# Mutations in a minibinder modeled against a glutathione transferase

Target sequence: MGYFEQWASVEMANFDAVARPLQWEIIFKPITGESKNEELVHSLLATLAQKLDVYDRAILTKQKYMAGDTFTLVDIFYMPLMSYMFRMGFGHMITDRANVKAWWESVSSRDSWKRFGVGATV

Starting minibinder sequence: MRELLESFGFKSIRLRAVGLALEAGSLEGRPERRAVRYFRRIAREVAELAEQIAEVARREARQ

This is the structural model for those sequences.
Amino acid sequence: MGYFEQWASVEMANFDAVARPLQWEIIFKPITGESKNEELVHSLLATLAQKLDVYDRAILTKQKYMAGDTFTLVDIFYMPLMSYMFRMGFGHMITDRANVKAWWESVSSRDSWKRFGVGATV
Amino acid sequence: MRELLESFGFKSIRLRAVGLALEAGSLEGRPERRAVRYFRRIAREVAELAEQIAEVARREARQ
């Protein structure tokens, strides 16, 4: 096991720790009629911004995809939340970061991802 | 119930995203094999969560 693969596994868990509660607050709570926890959402978005800075400056300057030079499962793990960010009015967090923006445009132009948007509400 | 629904929703989104990528042939070689293994694993986890949700719903309906 290489050091990069170990880092990718650890970082994916850290991303999930932000992504899961954020998705619950902004996507699932509206379905159930619950009010979102605005303070928690603000905090989670700040944490996500810090992670996006790392992806932009340290990862995607060196490689085309999140796990290297080929499109992998790792890219797929990031994509649903990024898509929801645009729908929820937070797309600037992606487009303000040049390498993250380029990555998103590359992976989101795939036909499989366009089909994901249909019925992606849950 | 809340934690079960959160986990179910999160994993279902990933299951769908991975499944569509496999269908479209977006992955090849080692990445494809890893995605197939992950797809099978998370499908089992989603099915297990669905059973747990159903059991909680059944218990609550008795009250």
């Amino acid at each position: 096991m290489g050091y990069f693969e170990q880092w990718a596994s650890v970082e994916m868990a850290n991303f999930d720790a932000v992504a899961r509660p954020l998705q619950w607050e902004i996507i699932f709570k509206p379905i159930t009629g619950e009010s979102k926890n605005e303070e928690l959402v603000h905090s989670l978005l700040a944490t996500l911004a810090q992670k996006l800075d790392v992806y932009d400056r340290a990862i995607l300057t060196k490689q085309k995809y999140m796990a290297g030079d080929t499109f992998t499962l790792v890219d797929i793990f990031y994509m649903p939340l990024m898509s929801y960010m645009f729908r929820m009015g937070f797309g600037h967090m992606i487009t303000d970061r040049a390498n993250v923006k380029a990555w998103w445009e590359s992976v989101s132009s795939r036909d499989s991802w366009k089909r994901f948007g249909v019925g992606a509400t849950v | 119930m809340r934690e079960l629904l959160e986990s179910f929703g999160f994993k279902s989104i990933r299951l769908r995203a991975v499944g569509l990528a496999l269908e479209a042939g977006s992955l090849e070689g080692r990445p494809e094999r890893r995605a197939v293994r992950y797809f099978r694993r998370i499908a089992r986890e989603v099915a297990e969560l669905a059973e747990q949700i159903a059991e909680v719903a059944r218990r609550e309906a008795r009250q």

The target is a glutathione transferase from the Leotiomyceta fungi, possibly a single domain of it. The site includes helical residues around Asp16 to Trp24, Leu73 to Tyr84 and Ser112 to Arg115, along with loop residues such as Phe71, Thr72 and Phe116. The 63-residue binder meets it mainly through its first helix and the following loop.

All structures and outcomes here are predictions drawn from modeled interfaces, not measurements. Each candidate carries one binder mutation and is compared with the working design, the best so far.

## 1. Arginine 14 to alanine

Mutating arginine 14 to alanine gives a candidate that ranks far lower than the starting design. Arg14, in the first helix, forms a salt bridge with target Asp16 and rests against target Phe77. With alanine, no reliable complex is predicted. A methyl group offers neither the charge nor the reach of arginine, and either loss could matter.

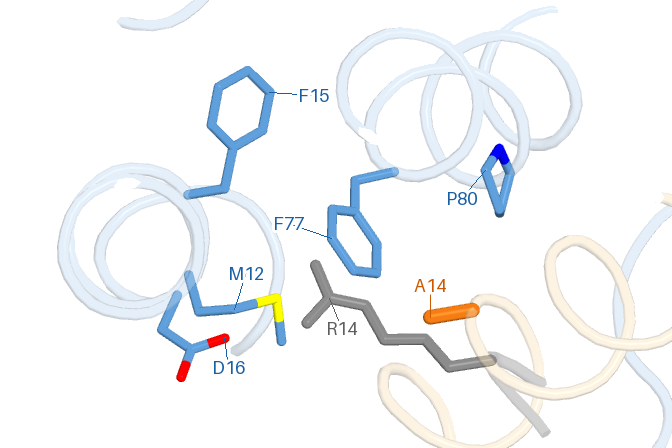
Arginine 14 (gray) to alanine (orange), with target residues including Asp16 and Phe77 in blue. Here and below, any dashes link polar atoms that lie close in one sampled model; the discussion ignores those that don't recur across predictions.

## 2. Glycine 9 to asparagine

With glycine 9 changed to asparagine, predicted affinity is lower. Both residues only graze target Phe28 from the first helix. Nearby, binder Leu5 loses its packing against target Trp24, and binder Phe10 loses contact with target Gln23. The added polar side chain may shift this part of the helix while gaining nothing itself. The starting design is kept.

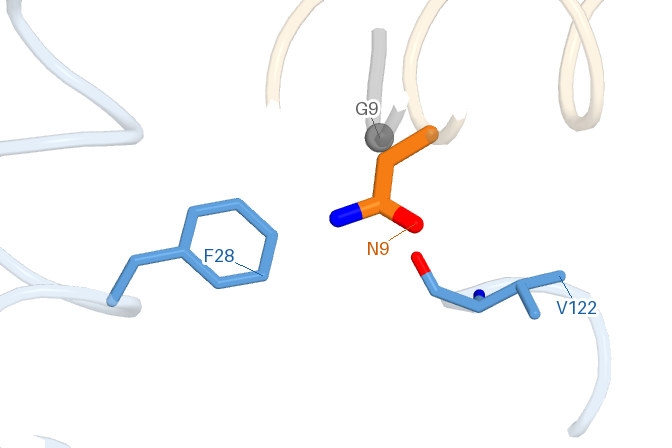
Glycine 9 to asparagine, near target Phe28 and Val122.

## 3. Serine 26 to tyrosine

Changing serine 26 to tyrosine lowers predicted affinity sharply. From the loop, Ser26 lies against target Phe71 and hydrogen bonds to target Ser112. The tyrosine candidate cannot be placed with confidence. Its hydroxyl sits at the far end of a bulky ring, which probably cannot fit where serine makes its short-range bond.

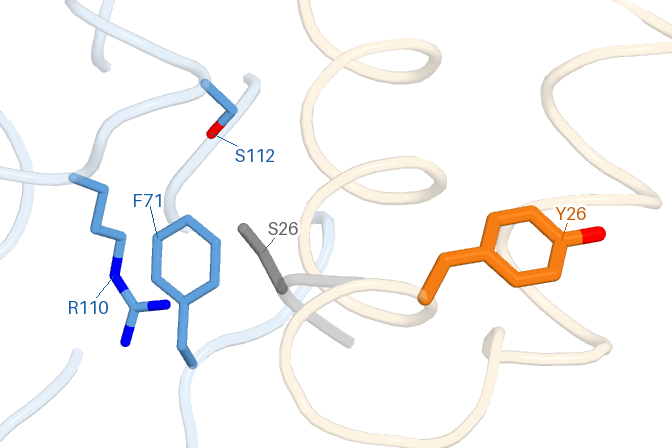
Serine 26 to tyrosine, overlaid on the earlier design's pose beside target Phe71, Arg110 and Ser112.

## 4. Alanine 21 to methionine

The candidate with alanine 21 mutated to methionine ranks higher. Ala21, late in the first helix, touches only target Ile76. Methionine keeps that contact and extends to target Phe71, Ser112 and Trp113, while binder Ala17 also comes against Trp113. The flexible, nonpolar chain appears to fill a largely hydrophobic space that alanine leaves open. This candidate becomes the working design.

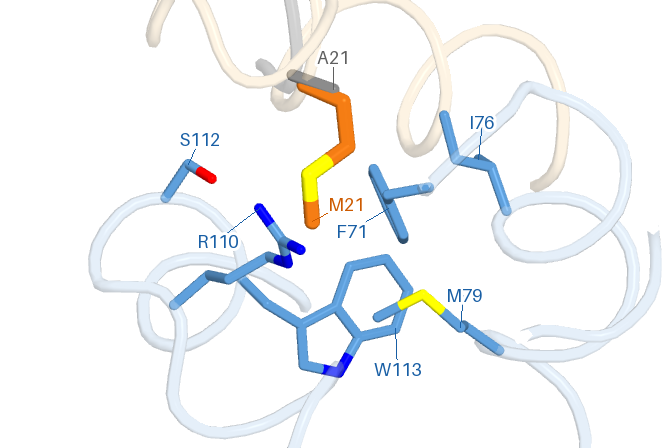
Alanine 21 to methionine, among target Phe71, Ile76, Ser112 and Trp113.

## 5. Valine 18 to alanine

Valine 18 to alanine ranks far below the working design. Val18 extends from the first helix to meet target Leu73, and the alanine candidate has no dependable binding pose. Although alanine suits a helix well, it is probably too short to maintain this hydrophobic contact.

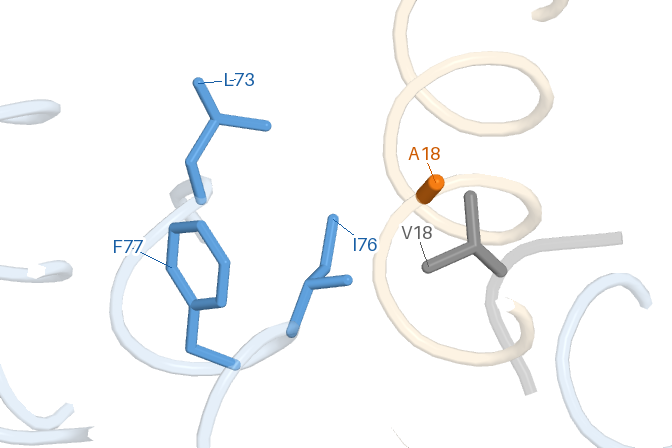
Valine 18 to alanine, facing target Leu73, Ile76 and Phe77.

## 6. Glutamate 6 to aspartate

When glutamate 6 becomes aspartate, predicted affinity is much lower. Either residue, early in the first helix, forms a salt bridge with target Arg20 and lies against target Arg20 and Trp24, so the contacts do not explain the drop. Aspartate's shorter reach and weaker preference for helices are possible causes.

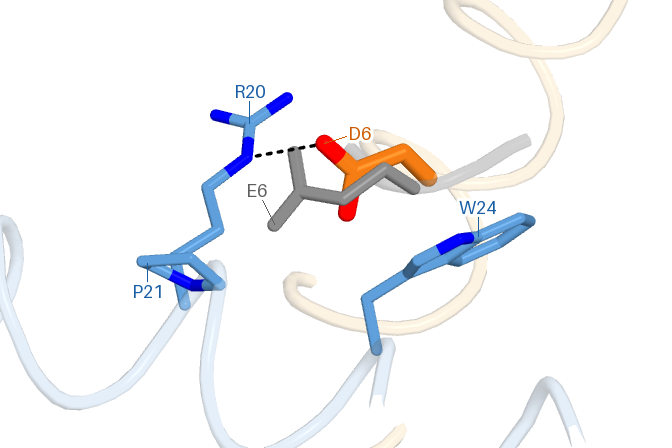
Glutamate 6 to aspartate, beside target Arg20 and Trp24.

## 7. Methionine 21 to serine

Replacing methionine 21 with serine yields a far lower-ranking candidate. Met21 contacts target Phe71, Ile76, Ser112 and Trp113, whereas serine leaves the binder's placement uncertain. Together with the alanine comparison, this suggests that the pocket rewards nonpolar bulk, accepts a small nonpolar group and poorly tolerates a small polar one.

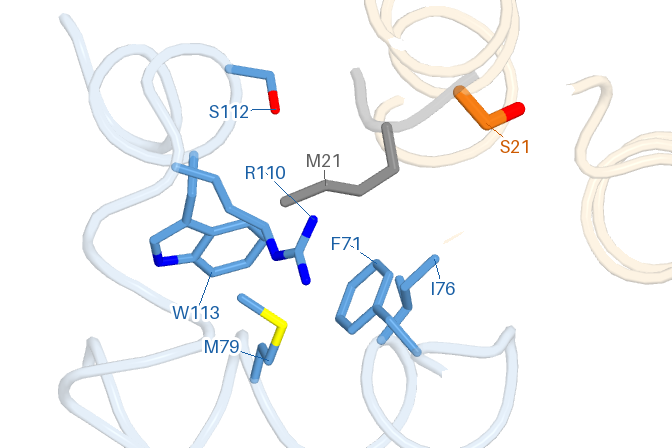
Methionine 21 to serine, overlaid on the earlier design's pose among target Phe71, Ile76, Ser112 and Trp113.

## 8. Alanine 17 to glycine

Predicted affinity falls steeply when alanine 17 is mutated to glycine. Ala17, in the first helix, nestles against target Pro80, Trp113 and Phe116. No convincing complex emerges with glycine. Removing the methyl group may leave a gap among these rings, and glycine's flexibility may also loosen the helix.

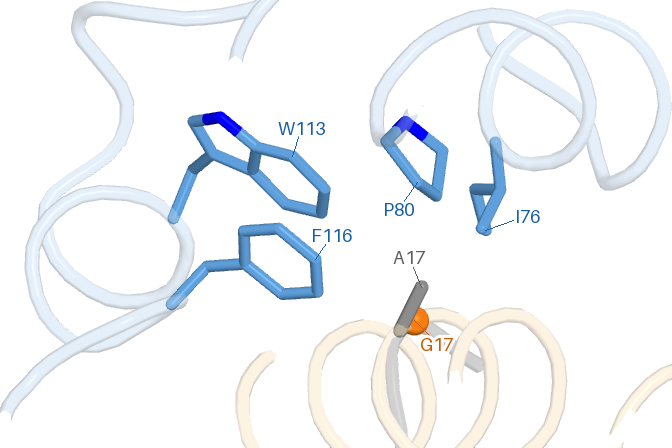
Alanine 17 to glycine, overlaid on the earlier design's pose near target Pro80, Trp113 and Phe116.

## 9. Phenylalanine 10 to leucine

The mutation of phenylalanine 10 to leucine ranks much lower. In the starting model, the Phe10 ring lies along the target helix bearing Asp16, Ala19, Arg20 and Gln23, and these contacts persist in the working design. The leucine candidate has no trustworthy pose. Hydrophobicity alone seems insufficient, perhaps because a broad, flat ring covers this surface better than a branched chain.

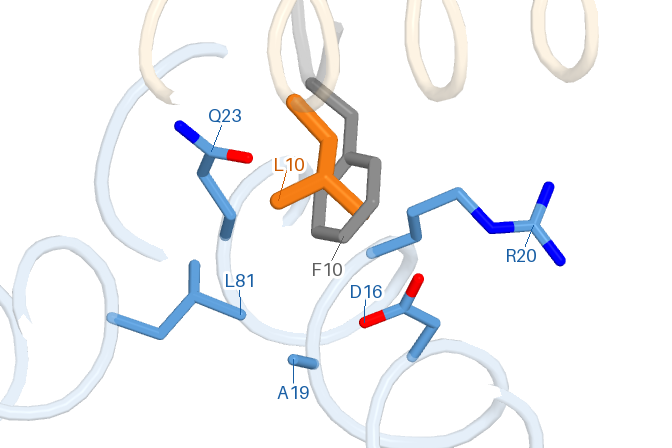
Phenylalanine 10 to leucine, alongside target Asp16, Ala19, Arg20 and Gln23.

## 10. Leucine 20 to glycine

With leucine 20 mutated to glycine, the candidate ranks far lower. Leu20 leans from the first helix onto target Arg115 and Phe116, and without it the modeling finds no secure placement. Glycine removes the nonpolar surface that meets these side chains and may destabilize the helix as well.

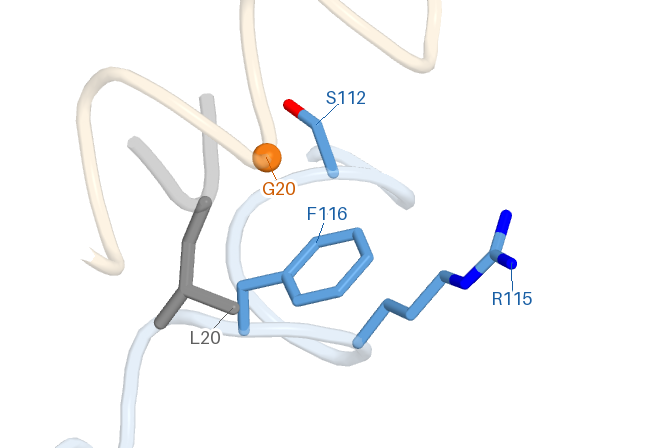
Leucine 20 to glycine, next to target Ser112, Arg115 and Phe116.

## 11. Alanine 24 to serine

Mutating alanine 24 to serine raises predicted affinity. Ala24, at the end of the first helix, sits against target Ser112, while serine only brushes target Arg110 and Ser112. Binder Leu20 now contacts Ser112 and forms a backbone hydrogen bond to it.

There are apparent costs. Binder Glu6 loses its packing against target Arg20, and binder Arg16 loses its hydrogen bond to the backbone of target Arg115, ending up near that residue's like charge. The gain may therefore come from a small resettling of the helix more than from serine's own contacts. This candidate is the new working design, carrying Met21 and Ser24.

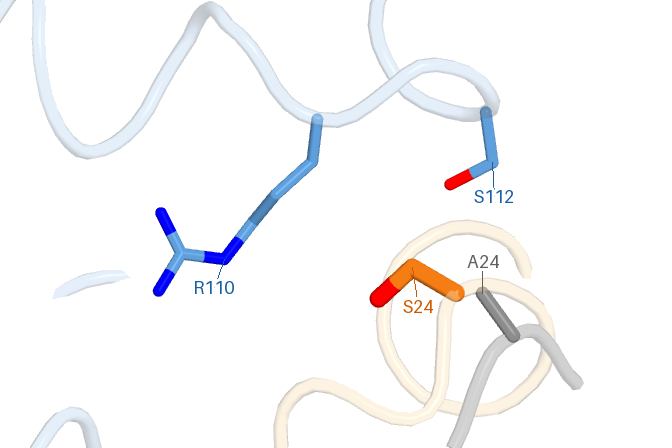
Alanine 24 to serine, near target Arg110 and Ser112.

## 12. Leucine 5 to glutamate

For leucine 5 to glutamate, predicted affinity is far lower. Leu5, near the start of the first helix, now only skims target Trp24, and glutamate makes fuller contact with that ring. Binder Ser7 loses its hydrogen bond to target Arg20, and binder Ala17 loses contact with target Trp113.

Other changes look favorable: binder Glu6 regains its packing against target Arg20, and binder Arg14 and Arg16 gain hydrogen bonds to the target backbone. These mixed shifts do not clearly account for the loss, though a charged group may be poorly suited to the surface of Trp24.

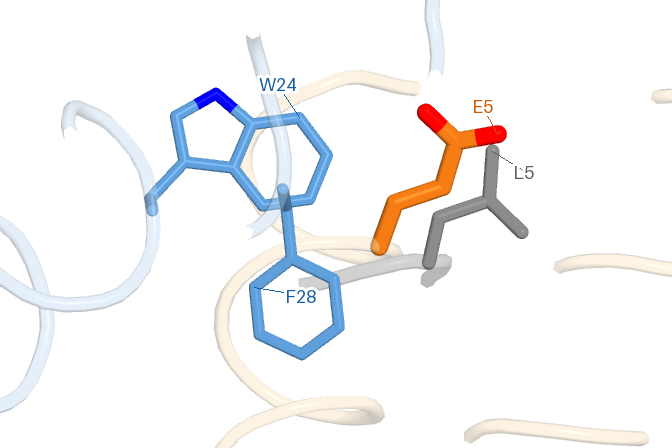
Leucine 5 to glutamate, beside target Trp24 and Phe28.

## 13. Arginine 16 to valine

Changing arginine 16 to valine produces a candidate that ranks much lower. Binder Arg16, in the first helix, rests on target Phe116 and lies close to the positive charge of target Arg115. Valine removes that potential repulsion, yet no reliable complex is predicted. The long chain's contact with Phe116 may outweigh the charge penalty, and valine is also less favorable in helices.

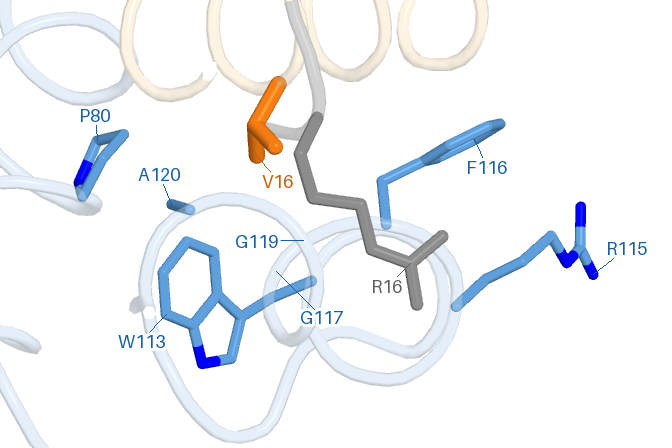
Arginine 16 to valine, near target Arg115 and Phe116.

## 14. Phenylalanine 10 to leucine

Phenylalanine 10 to leucine, now in the design carrying Ser24, again ranks far lower. Here Phe10 contacts just Asp16 and Arg20 of the target, but leucine still leaves the pose unresolved. The same result in both backgrounds supports a preference for the aromatic ring.

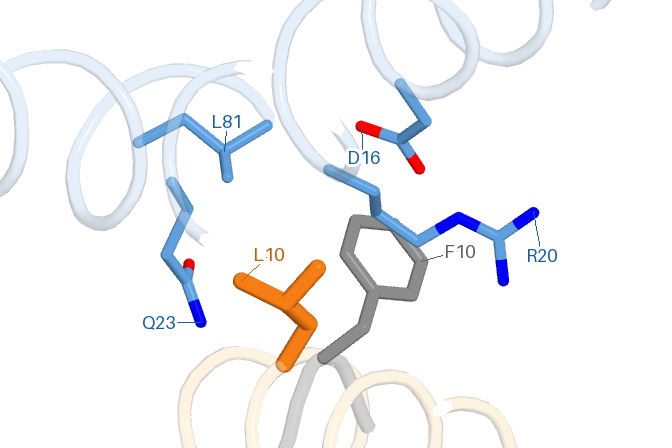
Phenylalanine 10 to leucine, alongside target Asp16, Arg20 and Gln23.

## 15. Isoleucine 13 to glutamate

Predicted affinity drops substantially with isoleucine 13 mutated to glutamate. Ile13 reaches from the first helix into a patch formed by target Pro80, Tyr84 and Phe116. Glutamate trades that packing for a hydrogen bond to Tyr84, and binder Leu20 loses its packing against target Ser112. Binder Arg14 and Arg16 gain hydrogen bonds to the target backbone, but these evidently do not compensate. Placing a charge against a hydrophobic patch is the likely cost.

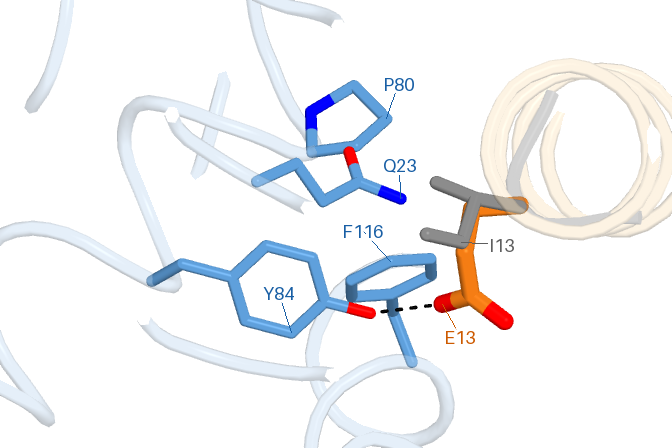
Isoleucine 13 to glutamate, among target Pro80, Tyr84 and Phe116.

## 16. Alanine 17 to glutamine

The candidate with alanine 17 changed to glutamine ranks far lower. Ala17 fits against target Pro80 and Trp113 in the working design, while glutamine gives no credible pose. Since glycine also ranks far lower, the space seems to suit a methyl group, with little room for a longer, polar chain.

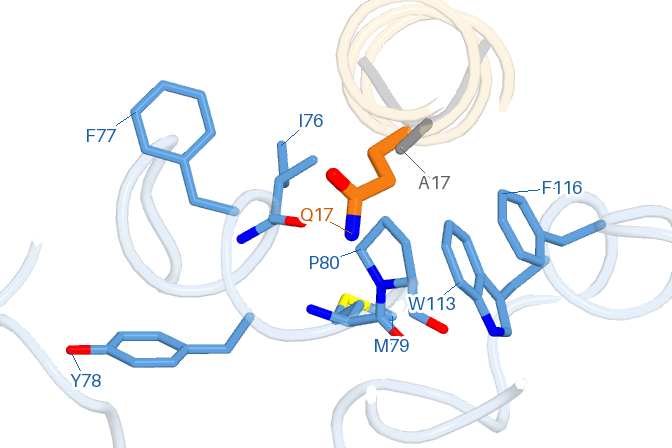
Alanine 17 to glutamine, overlaid on the earlier design's pose near target Ile76, Pro80 and Trp113.

## 17. Leucine 27 to threonine

Mutating leucine 27 to threonine greatly reduces predicted affinity. From the loop, Leu27 covers target Phe71, Thr72 and Ile76. The threonine candidate cannot be positioned with any certainty, probably because its shorter, more polar side chain covers this mostly hydrophobic surface poorly.

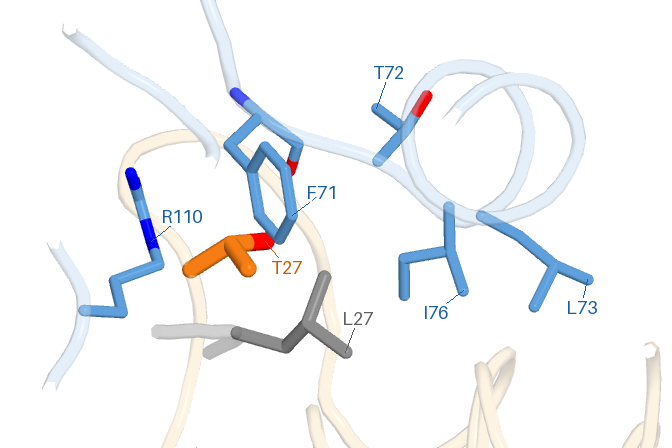
Leucine 27 to threonine, overlaid on the earlier design's pose beside target Phe71, Thr72 and Ile76.

## The final design

The best design combines alanine 21 to methionine with alanine 24 to serine. It ranks far higher than the start, and its interface is predicted with confidence.

Final sequence: MRELLESFGFKSIRLRAVGLMLESGSLEGRPERRAVRYFRRIAREVAELAEQIAEVARREARQ

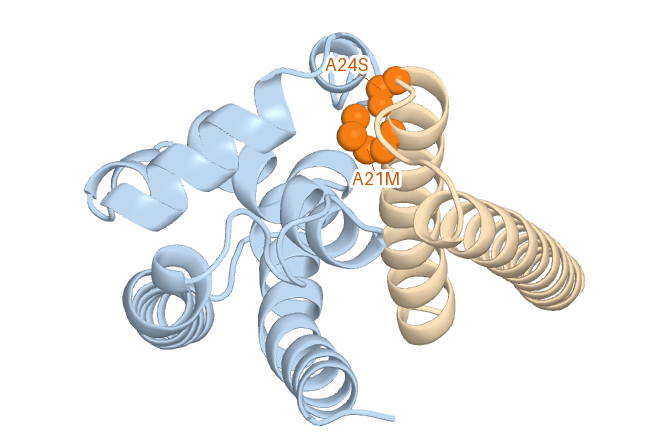
The final complex, with the target in pale blue, the binder in pale orange and the side chains that differ from the start as orange spheres.

## What the target favors

The predictions favor a binder helix with a closely fitted hydrophobic face. Binder Met21 supplies a long nonpolar chain near target Phe71, Ile76, Met79 and Trp113, while Ala17 supplies a small one against target Pro80 and Trp113. Binder Ile13, Val18, Leu20 and Leu27 provide the surrounding nonpolar bulk, and position 10 favors phenylalanine over leucine.

Among the binder's charged residues, the predictions favor Arg14 opposite target Asp16, Glu6 opposite target Arg20, and the long chain of Arg16 against target Phe116. Serine suits binder positions 24 and 26, with Ser26 hydrogen bonding to target Arg110 in the final model.

The predictions disfavor shrinking the hydrophobic contacts, putting glycine at binder position 17 or 20, adding negative charge at 5 or 13, and introducing larger polar side chains at 9, 17 or 26. Even a conservative substitution, or one that adds a hydrogen bond, can sharply lower predicted affinity.